Substitutions in a minibinder against a staphylococcal late competence protein

The starting design was a 69-residue helical minibinder for which modelling found no reliable position on its target, a late competence protein from Staphylococcus, possibly represented by a single domain. All structures and binding effects described here were computed, and however plausible, they remain unmeasured predictions.

Target sequence: MKLLFKNIFDKAIHENVTDVHFIPNQNKVKIKFRKKAFLVTVETIETNTYKKLLTYMKYQAGLDVSKHNAAQSGRYAYKLKQLYYLRISTLPLSLGYESCVVRIIPQYFQKQQKFKVSINYSN

Starting design: MTVIELWFAAHELIQKGEGTDLEEKLEQMHDDFLKKVNEGGGKLSEEELKELARKFLDTLEEYIKEQNQ

The two are predicted to dock like this:
């Protein structure tokens, strides 16, 4: 799952994507990139692959991997060439499925903005 | 409108409001949304969904008003 996560989020970061959405639909999960006003489908993966990827993301963000019926939000510090904070948020759907949105926040941008508001931004 | 549609609309508004005076209010609305879903055991009633949707619409109107100043 680490390699799949890396392939998705390295691409998103290189394309200046702000949000990555995981949208379950029947037996498949659509992965969409938020590019300003547009939400573009970039890949479709199998539900079983998504469940493993979501478990990986929950683990990295300090979320409860065993809970599928609770909305959760957490942060994962992801290092590429620069440090990025990934805000990983989940929403329970029917039948144990979950939607997920990951907001990509460059650390240098967040630090500059947060000096005006708060320097102890831990999310 | 469904809960997932409101969820996506909320995330779009949060992204637009990052770094603005509305950032803290939008983060609180997101936390309140998650709390409400969890209090309902992963579900929202129709009335709860309408209430949350109204809050997001009111905040969106505030954001638009600030952009037009």
């Amino acid at each position: 799952m680490k390699l799949l996560f890396k392939n998705i989020f390295d691409k998103a970061i290189h394309e200046n994507v702000t949000d990555v959405h995981f949208i379950p639909n029947q037996n498949k999960v659509k992965i969409k990139f938020r590019k300003k006003a547009f939400l573009v489908t970039v890949e479709t993966i199998e539900t079983n692959t998504y469940k493993k990827l979501l478990t990986y993301m929950k683990y990295q963000a300090g979320l409860d991997v065993s809970k599928h019926n609770a909305a959760q939000s957490g942060r994962y510090a992801y290092k590429l060439k620069q440090l990025y904070y990934l805000r990983i948020s989940t929403l329970p759907l029917s039948l144990g499925y979950e939607s997920c949105v990951v907001r990509i926040i460059p650390q240098y941008f967040q630090k500059q903005q947060k000096f005006k508001v708060s320097i102890n931004y831990s999310n | 409108m469904t809960v997932i549609e409101l969820w996506f609309a909320a995330h779009e508004l949060i992204q637009k409001g990052e770094g603005t005076d509305l950032e803290e209010k939008l983060e609180q609305m997101h936390d309140d949304f998650l709390k409400k879903v969890n209090e309902g055991g992963g579900k929202l009633s129709e009335e709860e969904l309408k209430e949350l949707a109204r809050k997001f619409l009111d905040t969106l109107e505030e954001y638009i008003k600030e952009q037009n100043q």

Each trial made substitutions in the binder and was compared with the baseline, the best design up to that point.

Trial 1 changed histidine 11 to asparagine, glutamate 12 to leucine, glutamine 15 to glutamate and methionine 29 to isoleucine. The set was a predicted loss for binding. Three substitutions lay in the first helix and one in the second. Neither design docked reliably, so no contacts could explain the difference, and the starting design remained the baseline.

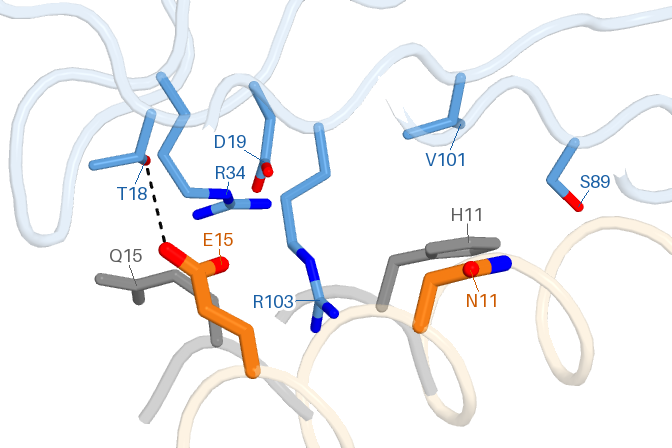
Glutamine 15 to glutamate and histidine 11 to asparagine near target Asp19, Arg34 and Arg103, with old side chains gray, new ones orange and target residues blue. Dashes in these pictures mark polar contacts in a single prediction; some don't hold up in repeat predictions, and the text doesn't count them.

Trial 2 changed phenylalanine 8 to isoleucine, glutamine 15 to serine, glutamate 27 to glutamine and leucine 34 to methionine. Predicted affinity was far higher, and this variant became the baseline. A defined binding position emerged. In the first helix, Ile8 rested against target Ile23, while Ser15 grazed target Thr18, Asp19 and Arg34. In the second, Gln27 hydrogen-bonded to target Arg103, and Met34 lay across target Ala71, Gln72 and Ser73. Smaller side chains at 8 and 15 may have let the helix approach, but no substitution could be credited individually.

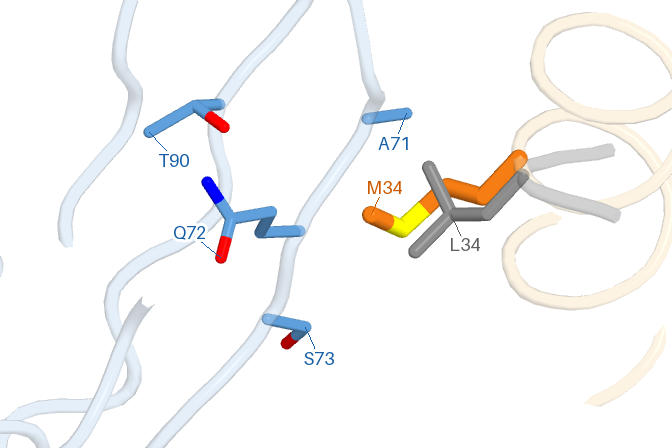
Leucine 34 to methionine beside target Ala71, Gln72 and Ser73.

Trial 3 changed histidine 11 to arginine, isoleucine 14 to aspartate, methionine 34 to threonine and glycine 41 to asparagine. With these, engagement was expected to be severely impaired. His11 had contacted target His21 and Val101, Ile14 had leaned on target Arg103, and the loop residue Gly41 had brushed target Asn69. The variant no longer docked reliably, possibly because three packing residues, including Met34, were replaced at once.

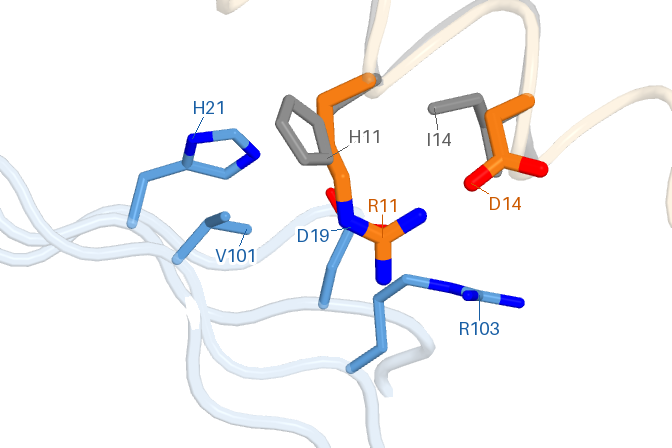
Histidine 11 to arginine and isoleucine 14 to aspartate, overlaid on the earlier pose near target His21, Val101 and Arg103.

In trial 4, valine 3 to isoleucine appeared to have no real effect on predicted binding. Val3, early in the first helix, only skimmed target Leu91 and Leu93. The extra carbon brought firmer contact with Leu91, but the substitution was not kept.

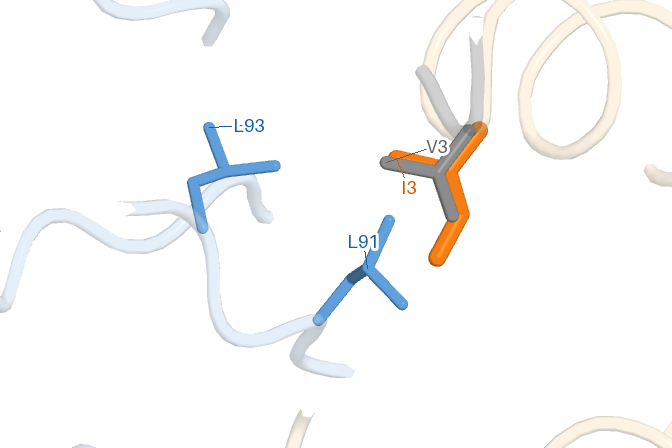
Valine 3 to isoleucine beside target Leu91 and Leu93.

Trial 5 combined glutamate 12 to asparagine with phenylalanine 33 to isoleucine, a loss for modelled binding. Asn12 retained glutamate's packing against target Arg34 and added a hydrogen bond, while binder Gln27 gained one to target Arg87. Ile33, in the second helix, lost phenylalanine's light contact with target Leu91. Removing the ring may have outweighed the new bonds, although the substitutions were not separated.

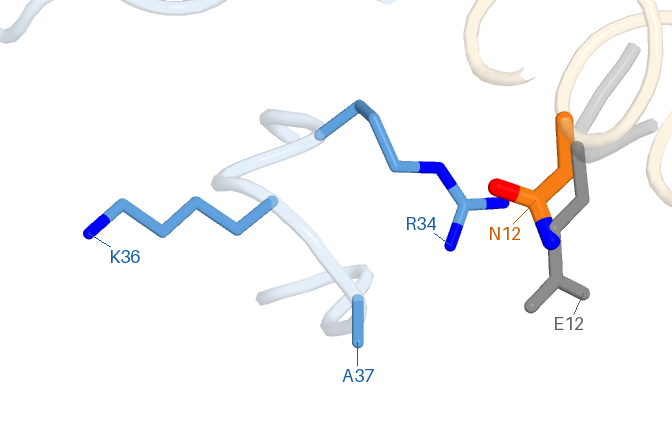
Glutamate 12 to asparagine near target Arg34, Lys36 and Ala37.

Trial 6 changed tryptophan 7 to tyrosine and methionine 34 to leucine. Predicted affinity was far lower than the baseline's. Trp7 had covered target Ser89, Thr90, Leu91 and Val101. Tyr7 kept the last two and hydrogen-bonded to Ser89, but lost Thr90, while Leu34 lost target Gln72. New contacts from binder Ile4 to target Ile23 and binder Gln27 to target Arg87 did not compensate. The broad indole and flexible methionine probably fitted this surface better.

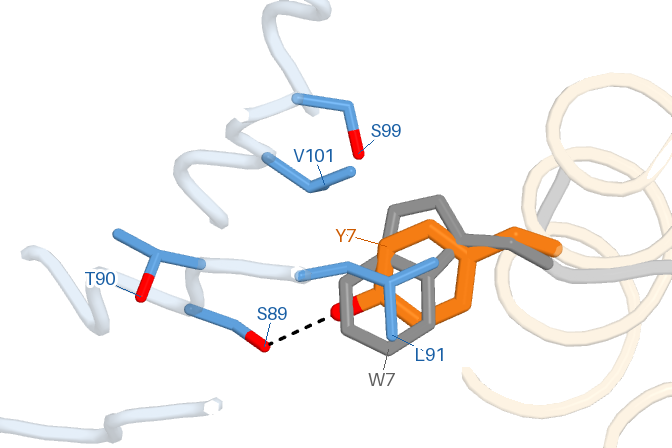
Tryptophan 7 to tyrosine against target Ser89, Thr90, Leu91 and Val101.

Trial 7 changed isoleucine 4 to phenylalanine, which was expected to impair engagement. Ile4 had lightly touched target Leu91 and Ser99, whereas the ring pressed against both and reached target Ile23 and Leu93. Meanwhile, binder Met34 lost target Ser73. The added bulk may have disturbed the seating of the second helix, so more local contact did not mean a better design.

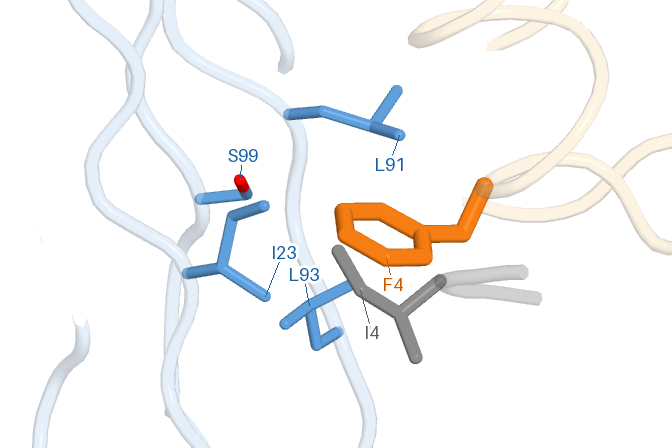
Isoleucine 4 to phenylalanine among target Ile23, Leu91, Leu93 and Ser99.

In trial 8, glutamate 12 to lysine appeared to improve predicted binding, and it entered the baseline. Lys12 still lay along target Arg34 and also reached target Ala37. Its positive charge sat close to the arginine's, which would normally be unfavorable. The long aliphatic stem may have supplied useful packing, but the contacts explained the gain only partly.

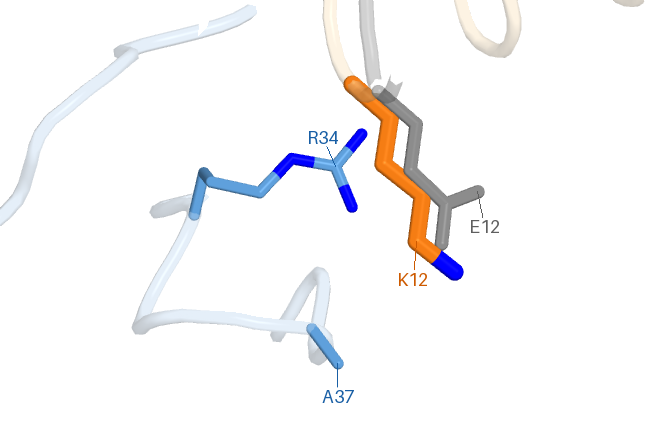
Glutamate 12 to lysine beside target Arg34 and Ala37.

Trial 9 changed isoleucine 4 to valine, glutamate 18 to aspartate, glutamine 27 to leucine and asparagine 38 to aspartate. Together they were a large predicted loss, with no dependable docked structure. Ile4 and Gln27 had made only light contacts. Glu18, in the loop after the first helix, had formed a salt bridge with target Arg103. Asn38, in the second helix, had nestled against target Ala70 and Ala71, hydrogen-bonding to the latter's backbone. Shortening residue 18 or charging residue 38 could each have been responsible.

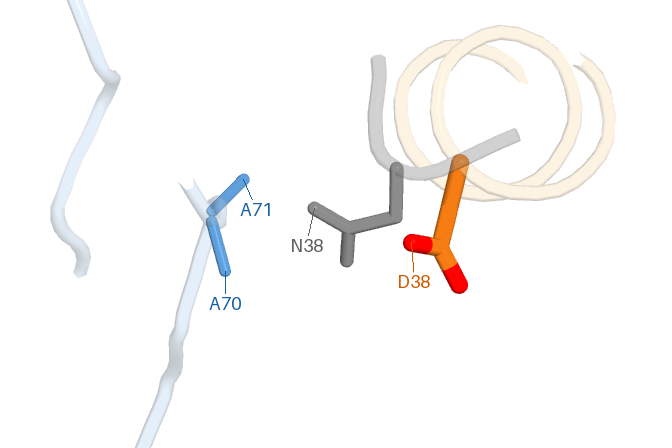
Asparagine 38 to aspartate, overlaid on the earlier pose beside target Ala70 and Ala71.

Trial 10 changed isoleucine 8 to leucine and glutamate 23 to isoleucine. Computed affinity was far lower, and the binder lost its defined position. Ile8 had sat against target His21, while Glu23, in the second helix, had only grazed target Gln113. Leucine's different branching may have fitted poorly, or the hydrophobic residue at 23 may have been disruptive.

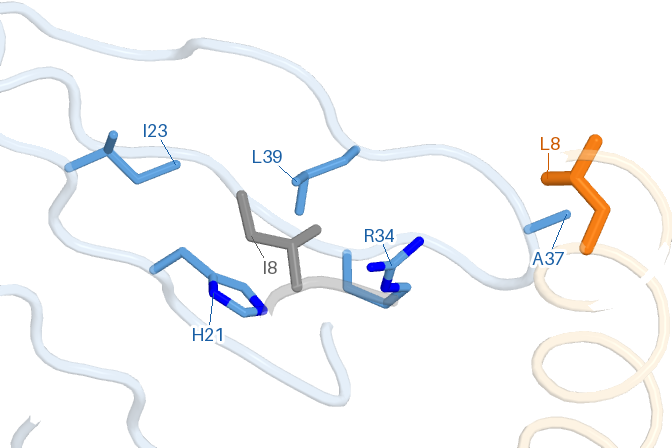
Isoleucine 8 to leucine, overlaid on the earlier pose near target His21, Ile23 and Leu39.

Trial 11 changed glycine 19 to lysine and phenylalanine 33 to tyrosine. Engagement was expected to be greatly impaired, and no reliable complex resulted. Gly19 had made no consistent target contact, and Phe33 only a slight one with target Leu91, so the contacts offered little explanation. The loop may have needed glycine's flexibility, or the added hydroxyl may have been hard to accommodate.

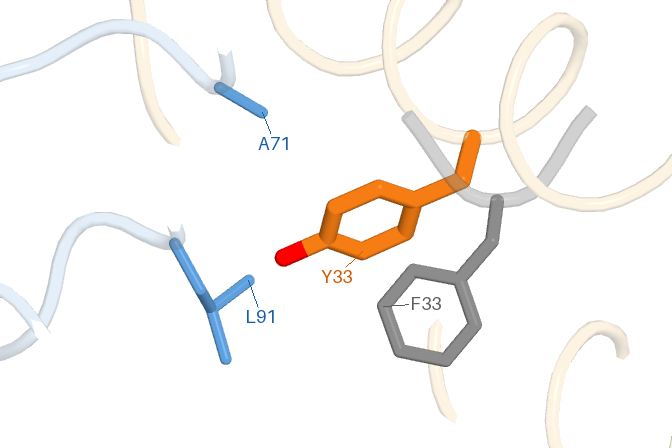
Phenylalanine 33 to tyrosine, overlaid on the earlier pose near target Ala71 and Leu91.

In trial 12, asparagine 38 to isoleucine appeared to impair predicted binding severely. This substitution alone was enough to abolish reliable docking. Isoleucine could not reproduce the amide's hydrogen bond to the backbone of target Ala71, suggesting that this bond helped anchor the second helix to the target loop.

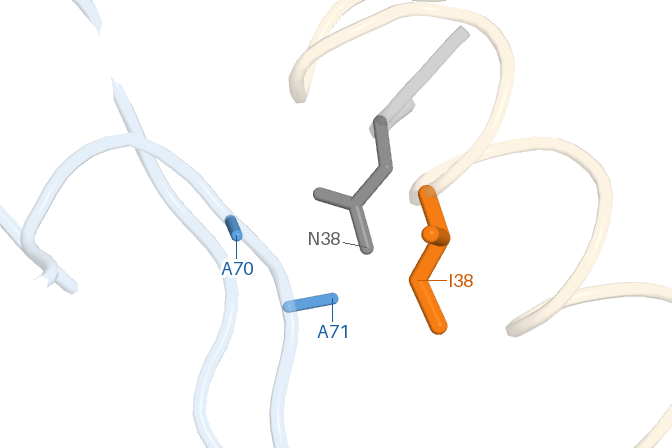
Asparagine 38 to isoleucine beside target Ala70 and Ala71.

Trial 13 paired histidine 11 to asparagine with glutamate 18 to glutamine, a predicted gain that became the baseline. His11 had rested on target Val101. Asn11 contacted both Val101 and target His21 and formed hydrogen bonds to target Arg103, including one involving backbone. Gln18 exchanged the salt bridge for hydrogen bonding and packing with Arg103, and also bonded to the backbone of target Ile104.

The binder shifted, easing the like-charge approach of its Lys12 to target Arg34. Binder Leu13 met target Phe115, Ser15 bonded to target Thr18, and Gly19 formed a backbone hydrogen bond with target Gln113. Amides both donate and accept hydrogen bonds, which probably suited this site. Asn11 had also featured in the unsuccessful first trial, so its value could not be judged apart from its companions.

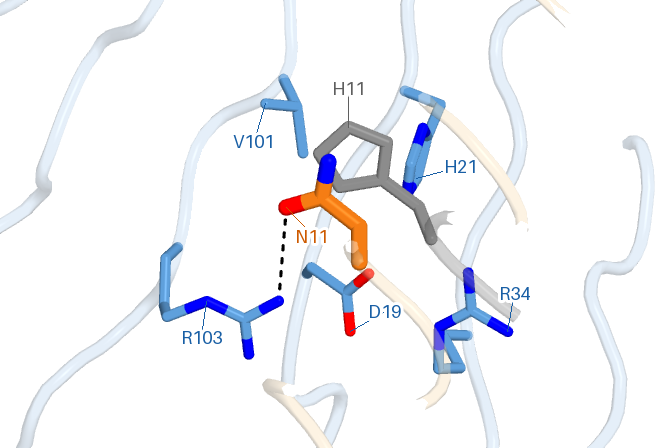
Histidine 11 to asparagine near target His21, Val101 and Arg103.

Trial 14 changed asparagine 11 to valine, lysine 12 to valine, glutamine 18 to lysine and glutamate 61 to serine. Predicted affinity was far lower, without a reliable docked structure. Both amides bonding to target Arg103 were removed, and a positive charge replaced one, which plausibly explained the loss. Valine also lacked the length of Lys12, which had spanned target Arg34 and Ala37. Glu61, in the third helix, had made no persistent target contact.

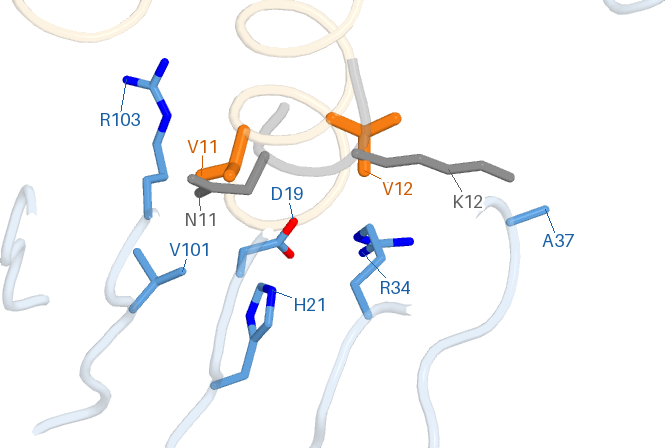
Asparagine 11 to valine and lysine 12 to valine near target His21, Arg34, Ala37 and Arg103.

Trial 15 changed asparagine 11 to leucine and asparagine 38 to valine. Engagement was expected to be sharply impaired, and docking again became uncertain. Neither hydrophobic side chain could replace asparagine's hydrogen bonds, to target Arg103 and Ala71 respectively. Given trial 12, the change at 38 might have sufficed.

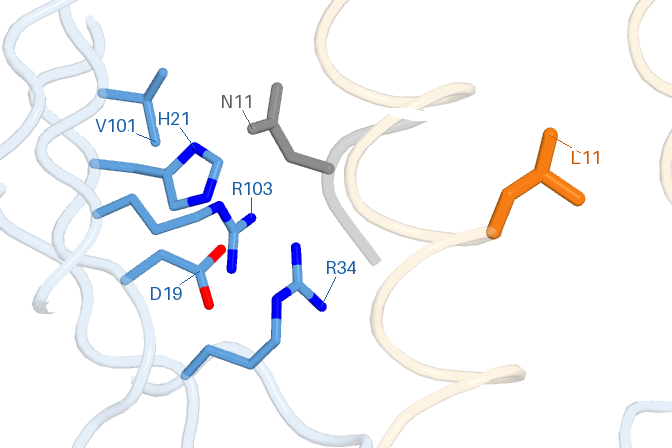
Asparagine 11 to leucine, overlaid on the earlier pose near target His21, Val101 and Arg103.

In trial 16, leucine 22 to glutamate appeared to improve predicted binding and was carried forward. Leu22, near the start of the second helix, had touched target Phe115, whereas Glu22 made no lasting target contact. Binder Val3, Leu13 and Gly19 lost their contacts with target Leu91, Phe115 and Gln113, respectively. However, binder Ile4 gained target Ile23, and Trp7 gained target Ser99 and Cys100. Releasing a peripheral contact may have let the first helix settle better onto the target's strands.

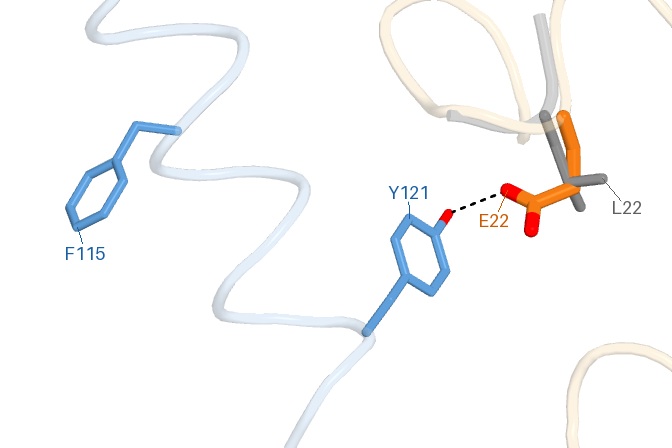
Leucine 22 to glutamate near target Phe115 and Tyr121.

Trial 17 revisited valine 3 to isoleucine, which left predicted binding essentially unchanged. As before, a glancing contact with target Leu91 and Leu93 became closer packing on Leu91. Extra bulk here apparently mattered little, and valine stayed.

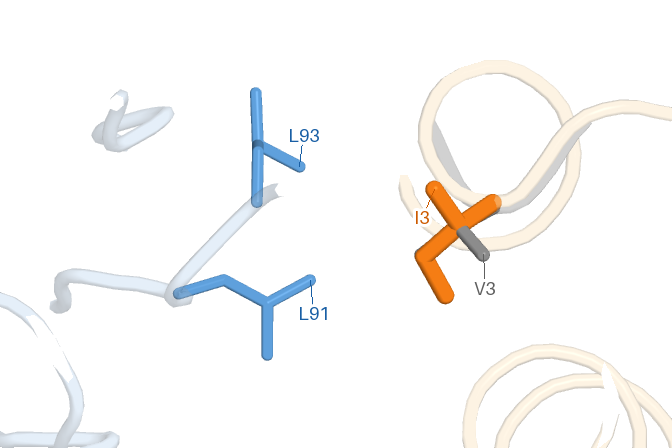
Valine 3 to isoleucine next to target Leu91 and Leu93.

The best design overall came from trial 16 and carried the substitutions of trials 2, 8, 13 and 16. It had a confidently modelled interface and far better predicted binding than the start.

Final design: MTVIELWIAANKLISKGQGTDEEEKLQQMHDDFMKKVNEGGGKLSEEELKELARKFLDTLEEYIKEQNQ

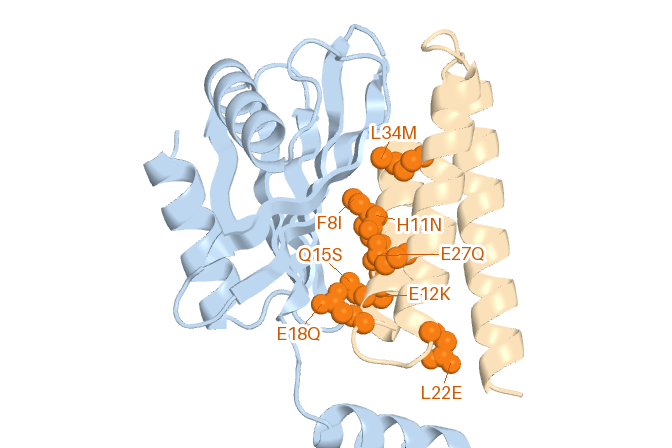
The final complex, with the target pale blue, the binder pale orange and side chains differing from the start as orange spheres.

The predictions favored hydrophobic packing on the target's strands, bordered by polar anchors. In the binder's first helix, this meant a broad Trp7 over target residues 89 to 91 and 99 to 101, with Ile4 and Ile8 against target Ile23 and a long Lys12 along target Arg34 and Ala37. Around target Arg103, they favored neutral hydrogen-bonding residues, Asn11, Ser15 and Gln18, supported by packing from Ile14. In the second helix, Gln27 and Asp31 met target Arg87 through a hydrogen bond and a salt bridge, Phe33 and Val37 covered target Leu91, Met34 lay against target Ala71, Gln72 and Ser89, and the Asn38 amide held the Ala71 backbone. Glutamate was preferred to leucine at 22, and enlarging Val3 brought nothing.

The clearest choices to avoid, according to the predictions, were an aromatic ring at binder position 4 and a hydrophobic replacement for Asn38. Shrinking Trp7, altering Ile8, Gly19, Phe33 or Met34, and placing hydrophobic residues at 11 or positive ones at 11 or 18 also accompanied predicted losses, though only in combination with other substitutions.